# Designing a minibinder for an archaeal DUF4406 domain-containing protein

Target sequence: MKSVFLAGSRKFFDDIEKSVLVLKNNNINVATAGKWDNTQEDSLESEKSALLRAFKEIDRSDIVYIYAVEGHIGKTVAMEIAYAYARKKELIALHEIEDFSAQALISKVIDISELVEYCK

Starting binder: VPSLSKESTLALLAFLFAVLLDDPDNPEARELLAALEESYERNRDGDDEDDRAIEAMIEIVKGI

Predicted starting complex, target first:
């Protein structure tokens, strides 16, 4: 069974949380970047800690799934794609990524229900 | 070819981190890191969020 790091902009937070529950209810191991340490994100050290935590979760995952409605991504998701690609992780997206360079790194475009079947 | 933005700089730094984890002495990666750091220092504009992220990534990569 394949594990997933679910990436996406904060503007999709509600949909991402629903997708996490769908994956968990299907016994798929899923991680996200996590945002509970907000009081520390204004410092250099808290930024380093948050970045290293996200990269570590990507390392522990088989798949990095890009939850980008209509293909919209920000700078953090772009970093996660670049890191994941260099670490030879499978990059899968909900929709085709608007940025042509980032889309070139995506191996599949499938929805959450298709992702569940793919992970089994 | 996209122009080198703060977003592109961050993505390239994340890529370099992954490369240097596997090959810490890679000379092309180290040369590119130095060039990115120099370019960032010359072109800082005071956007604390993006500049903080770039600084964080540079420190992360240099720590290898």
């Amino acid at each position: 069974m394949k594990s997933v790091f679910l990436a996406g902009s904060r503007k999709f937070f509600d949909d991402i949380e629903k997708s996490v529950l769908v994956l968990k209810n299907n016994n798929i191991n899923v991680a996200t970047a996590g945002k509970w340490d907000n009081t520390q994100e204004d410092s250099l050290e808290s930024e380093k800690s948050a970045l290293l935590r996200a990269f570590k979760e990507i390392d522990r995952s088989d798949i990095v799934y890009i939850y980008a409605v209509e293909g919209h991504i920000g700078k953090t998701v772009a970093m996660e794609i670049a890191y994941a690609y260099a670490r030879k992780k499978e990059l899968i997206a909900l929709h085709e990524i608007e940025d042509f360079s980032a889309q070139a790194l995506i191996s599949k475009v499938i929805d959450i229900s298709e992702l569940v079947e793919y992970c089994k | 070819v996209p122009s080198l933005s703060k977003e592109s700089t961050l993505a390239l730094l994340a890529f370099l981190f992954a490369v240097l984890l596997d090959d810490p002495d890679n000379p092309e990666a180290r040369e590119l890191l130095a060039a990115l750091e120099e370019s960032y220092e010359r072109n800082r504009d005071g956007d604390d969020e993006d500049d903080r992220a770039i600084e964080a990534m540079i420190e992360i990569v240099k720590g290898i």

The interfaces here are generated by a model and their effects on binding are computed, with nothing measured.

## 1. What do A14M and E55Q do?

Binder A14, in helix 1, rests against target F55 and M79. Binder E55, in helix 3, grazes target L44.

Prediction: Computed binding goes down sharply, and the model cannot place the binder reliably. Methionine may crowd alanine's small space, though neither swap is tested alone.

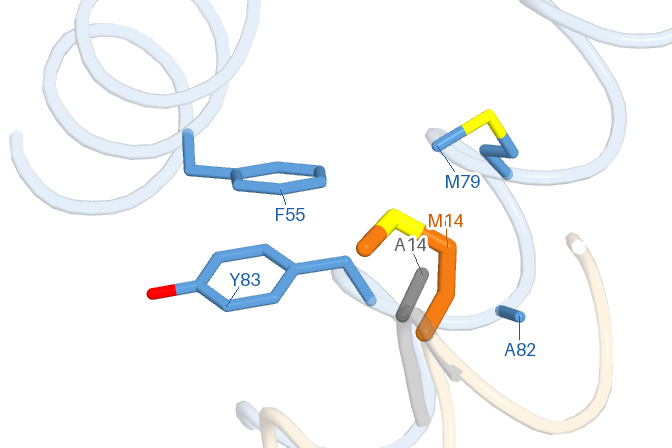
A14M on the earlier pose near target F55, M79 and Y83, with the old side chain gray, the new orange and target residues blue. In every panel, a dashed line is a polar contact in that particular model; only those that persist from model to model count as bonds in the text.

## 2. What happens with F17L?

F17, in binder helix 1, nestles against target L52, F55 and Y83.

Prediction: The variant is a much poorer predicted binder, with no dependable pose. This particular design probably relies on the ring's broad contact with that hydrophobic patch.

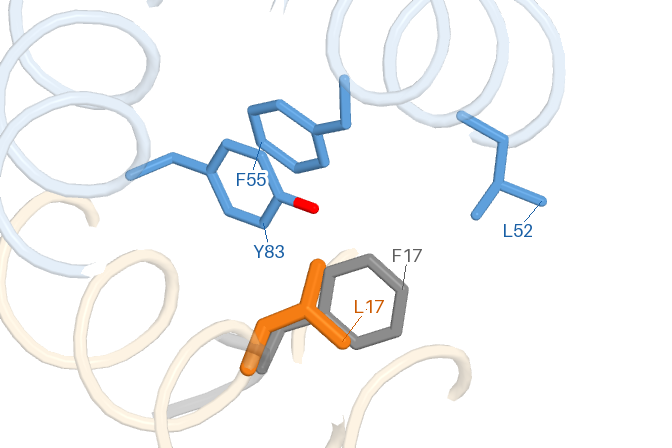
F17L beside target L52, F55 and Y83.

## 3. How does E49N fare?

E49, in binder helix 3, has no lasting contact with the target.

Prediction: The swap is predicted to be tolerated, and the starting design stays. Asparagine makes no lasting contact either, so removing the charge seems to matter little.

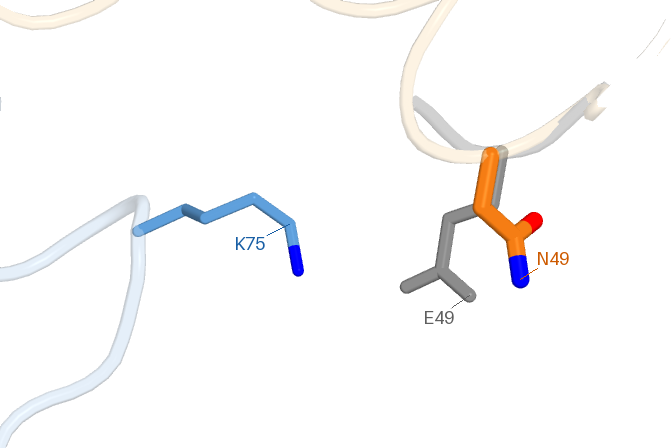
E49N near target K75.

## 4. What about F17I with E49R?

Binder F17 lies against target L52, F55 and Y83, while binder E49 has no regular partner.

Prediction: The pair is predicted to be severely damaging, leaving the binder's placement uncertain. Given variant 2, losing the ring is the likelier cause, but arginine could contribute.

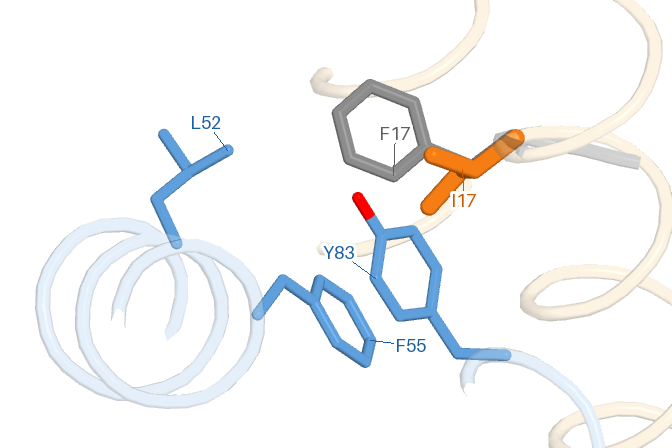
F17I on the earlier pose, with target L52, F55 and Y83.

## 5. Where do A18K and E59D lead?

Binder A18, in helix 1, touches target Y83, A86 and R87. Binder E59, in helix 3, lies against target L44 and forms a salt bridge with K48, close to the like-charged E45.

Prediction: This variant comes out far behind in the prediction and finds no convincing pose. Lysine may be too bulky and positive beside target R87, or aspartate too short to reach K48.

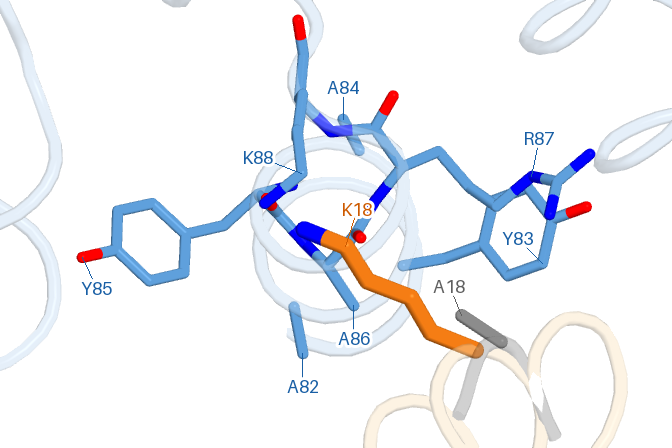
A18K on the earlier pose, near target Y83, A86 and R87.

## 6. What do E7Q and D50R change?

Binder E7, in helix 1, touches target K75 and A78, near the negative D99. Binder D50, in helix 3, forms a salt bridge with the same K75.

Prediction: The swaps are predicted to weaken binding greatly, and no reliable complex emerges. Replacing two acids around target K75 with an amide and a positive charge plausibly turns attraction into repulsion.

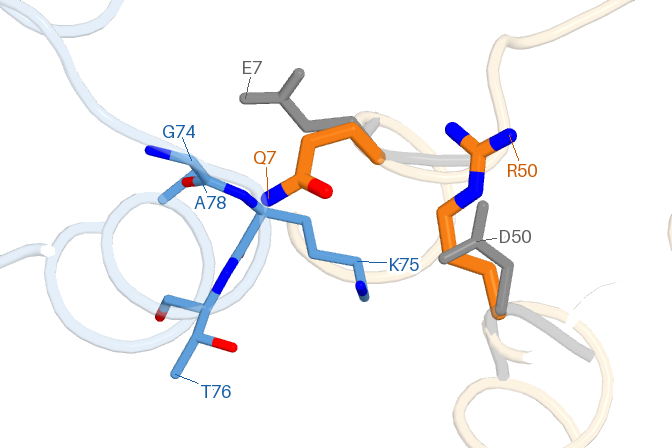
E7Q and D50R on the earlier pose, around target K75, T76 and A78.

## 7. How do E7G, A11G, A56L and I60L combine?

In binder helix 1, E7 contacts target K75 and A78, and A11 skims A78, M79 and A82. In helix 3, A56 meets target E47 and K48, and I60 meets K48, L51 and L52.

Prediction: Computed binding falls steeply, with the pose unresolved. The glycines could loosen helix 1, or the leucines could fit poorly; the effects cannot be separated.

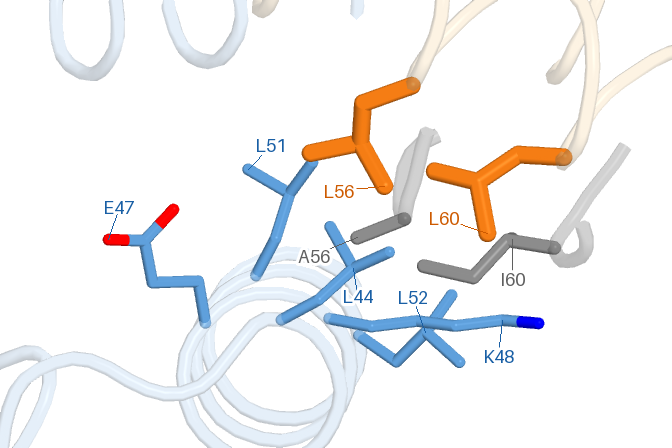
A56L and I60L facing target E47, K48, L51 and L52.

## 8. What follows from A18G and L21K?

Binder A18 sits against target Y83, A86 and R87. One helical turn along, binder L21 also touches Y83.

Prediction: The pair is predicted to be highly advantageous, and this becomes the best design so far. The backbone of binder G18 hydrogen-bonds to target R87. Binder K21 still lies along target Y83, now hydrogen-bonds to it and forms a salt bridge with D59, despite the positive R87 nearby.

Binder F15 also reaches target Y85, while binder L10 loses target K75 and binder R52 loses target E47. Glycine may let the helix approach more closely as lysine adds polar anchoring, but neither is tested alone.

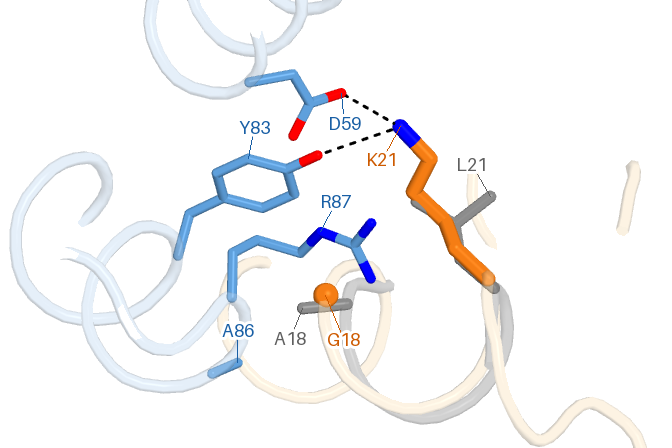
A18G and L21K with target D59, Y83, A86 and R87.

## 9. What is the effect of A11D and V19D?

In binder helix 1, A11 lightly touches target A78, M79 and A82, and V19 brushes A86.

Prediction: The result is a far poorer predicted binder that lacks a trustworthy pose. Charged aspartates probably pay a price for shedding water beside these nonpolar residues.

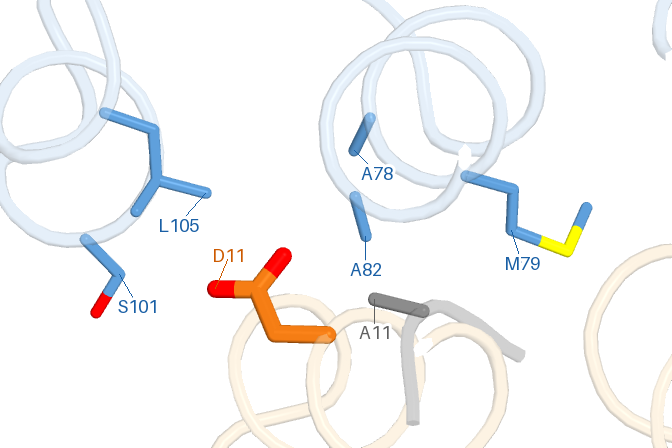
A11D near target A78, M79 and A82.

## 10. What does E7M do?

In the best design so far, binder E7 rests against target K75.

Prediction: Computed binding goes up, and the swap is kept. M7 spreads across target G74, K75 and A78, suggesting that a flexible nonpolar chain suits this surface. Binder L10 regains its contact with target K75, while binder D50 stops packing against it.

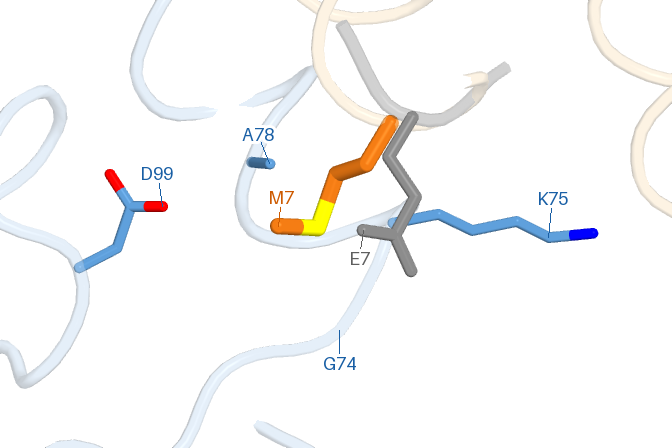
E7M with target G74, K75, A78 and D99.

## 11. How does A53R compare?

A53, in binder helix 3, makes only glancing contact with target E47, L51 and K75.

Prediction: Computed binding holds level, so the swap is not kept. R53 leans on target E47 and hydrogen-bonds to T76, and binder D50 packs against target K75 again. The contacts do not explain the lack of gain.

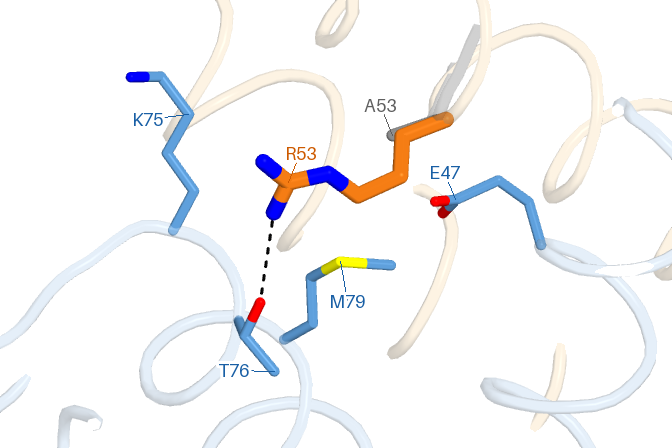
A53R near target E47, K75 and T76.

## 12. What about F17Q, K21M, R52V and A56D?

Binder F17 covers target L52, F55 and Y83, and binder K21 bonds with D59 and Y83. In helix 3, binder R52 lies along target D42, S43 and L44, and binder A56 touches E47 and K48.

Prediction: The combination is predicted to be very damaging, with no settled pose. Possible causes include a polar residue on the hydrophobic patch, the lost salt bridge and a new acid beside target E47.

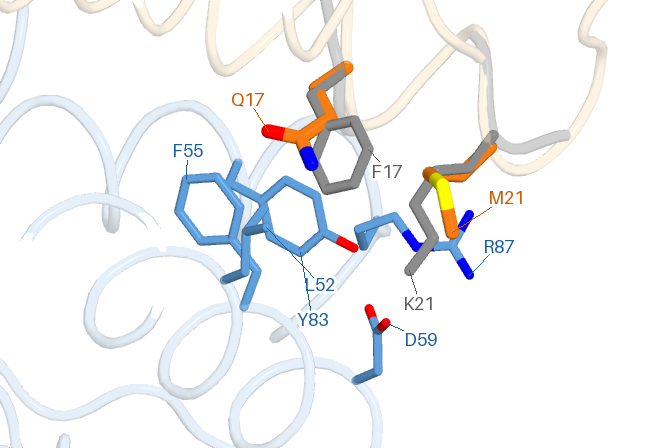
F17Q and K21M with target L52, F55, D59 and Y83.

## 13. What happens with E49P?

In the best design so far, binder E49 touches target K75 and forms a salt bridge with it.

Prediction: The variant comes out about even and is set aside. P49 only grazes target K75, while binder E55 settles against target L44. This salt bridge appears dispensable.

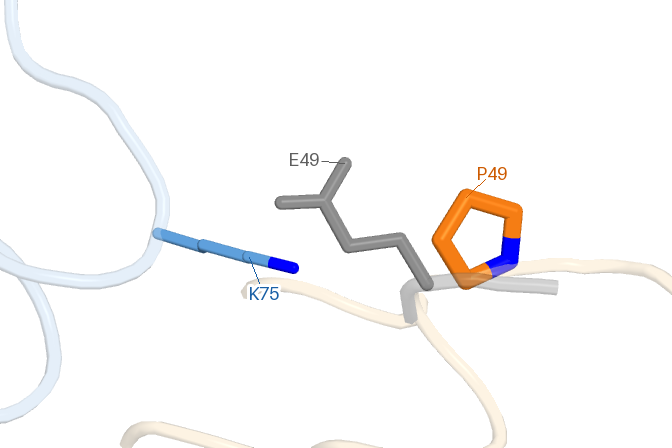
E49P beside target K75.

## 14. How do V1S, A14G, R52Q and A53K fare?

Binder V1, in the terminal loop, has no regular contact, and A14 touches target F55 and M79. Binder R52 runs along target D42, S43 and L44, while A53 skims E47, L51 and K75.

Prediction: Together they are predicted to strengthen binding, and all four carry forward. Binder Q52 hydrogen-bonds to target E47 and the backbone of E41. Binder K53 lies against target L51 and forms a salt bridge with E47.

Binder G14 just brushes target M79, A82 and Y83, S1 stays free, and binder K6 and D50 now pack against target K75. The bonds around target E47 are a plausible source of the gain, though no swap is isolated.

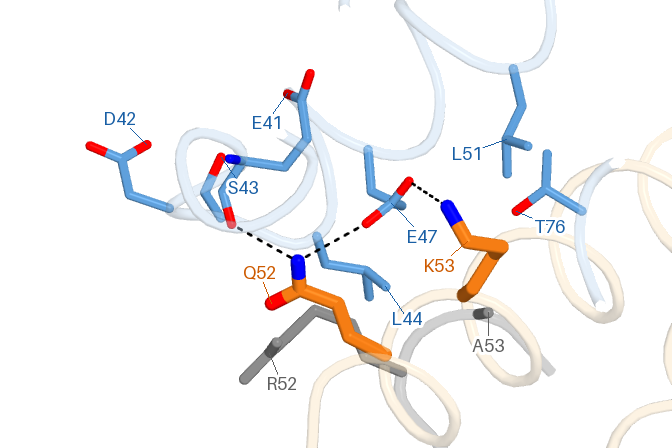
R52Q and A53K with target E41, E47 and L51.

## 15. What do Q52Y and I60D change?

Binder Q52 hydrogen-bonds to target E41 and E47. Binder I60 fits against target K48, L51 and L52.

Prediction: Computed binding drops heavily. Binder Y52 merely skims target L44, and D60 trades hydrophobic packing for a salt bridge with target K48. Binder K6 and K21 also lose packing. One new bridge probably cannot repay those losses and the missing hydrogen bonds.

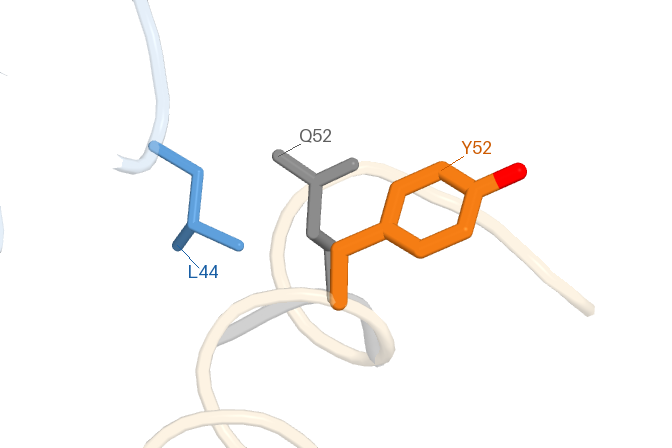
Q52Y near target L44, with the old binder laid onto the new pose.

## 16. Where do F17L and K21L lead?

Binder F17 contacts target L52, F55 and Y83, while binder K21 bonds with D59 and Y83.

Prediction: The pair is predicted to be tolerated, without replacing the best design so far. Binder L17 keeps target F55 and Y83, L21 lies against Y83 and R87, and G18 loses its hydrogen bond. Variant 2 had the same two leucines, so the swaps kept since then may make the interface less dependent on the ring.

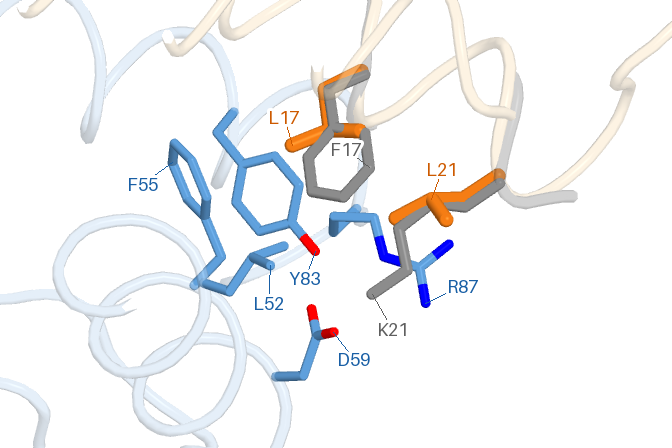
F17L and K21L with target F55, D59, Y83 and R87.

## 17. What does N26D do?

N26 sits in a binder loop without any lasting target contact.

Prediction: Computed binding is essentially unchanged, and the swap is dropped. D26 also stays clear of the target, which likely explains why its charge matters little.

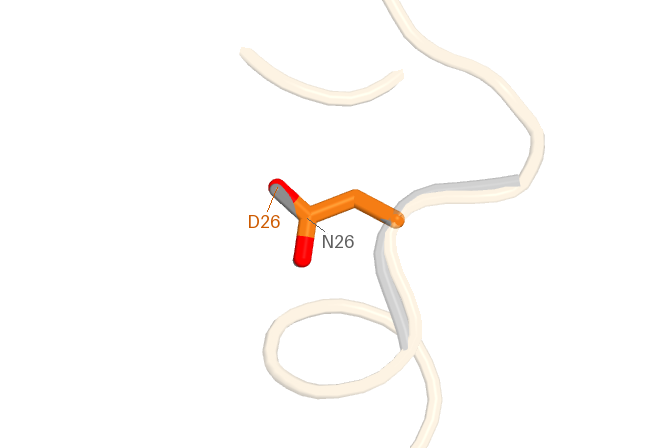
N26D, with no target residue close enough to draw.

## What does this target want from a binder?

The best design overall is variant 14, a far better predicted binder than the start, with a confidently modelled interface. It carries V1S, E7M, A14G, A18G, L21K, R52Q and A53K.

Final binder: SPSLSKMSTLALLGFLFGVLKDDPDNPEARELLAALEESYERNRDGDDEDDQKIEAMIEIVKGI

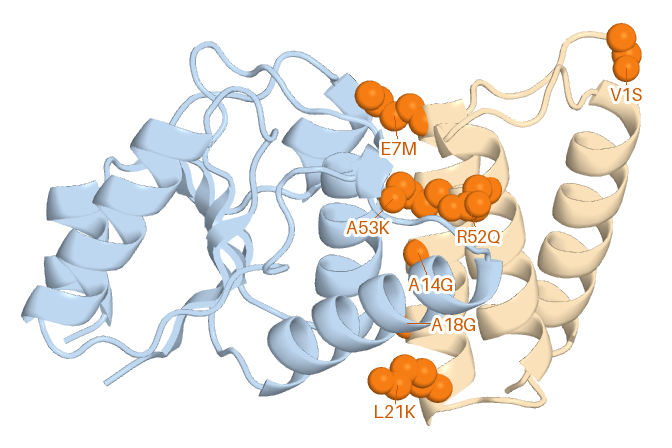
The final complex, with the target pale blue, the binder pale orange and changed side chains as orange spheres.

The predictions favor a hydrophobic center. Binder L10, F15, F17, M57 and I60 cover target L51, L52, F55, M79, Y83 and A86, while binder M7 extends the packing to target G74, K75 and A78. Phenylalanine is the safest choice at binder position 17, with leucine tolerated only in a later design. Positions 14 and 18 appear to need very small residues.

Around that center, the predictions favor matched polar partners: binder K21 with target D59, D22 with R87, D50 with K75, Q52 and K53 with E47, and E59 with K48. Binder positions 26 and 49 look more permissive.

The changes to avoid, judging mostly from combined swaps, are bulk at binder positions 14 and 18, acids at 11, 19 and 60, and a positive charge at 50.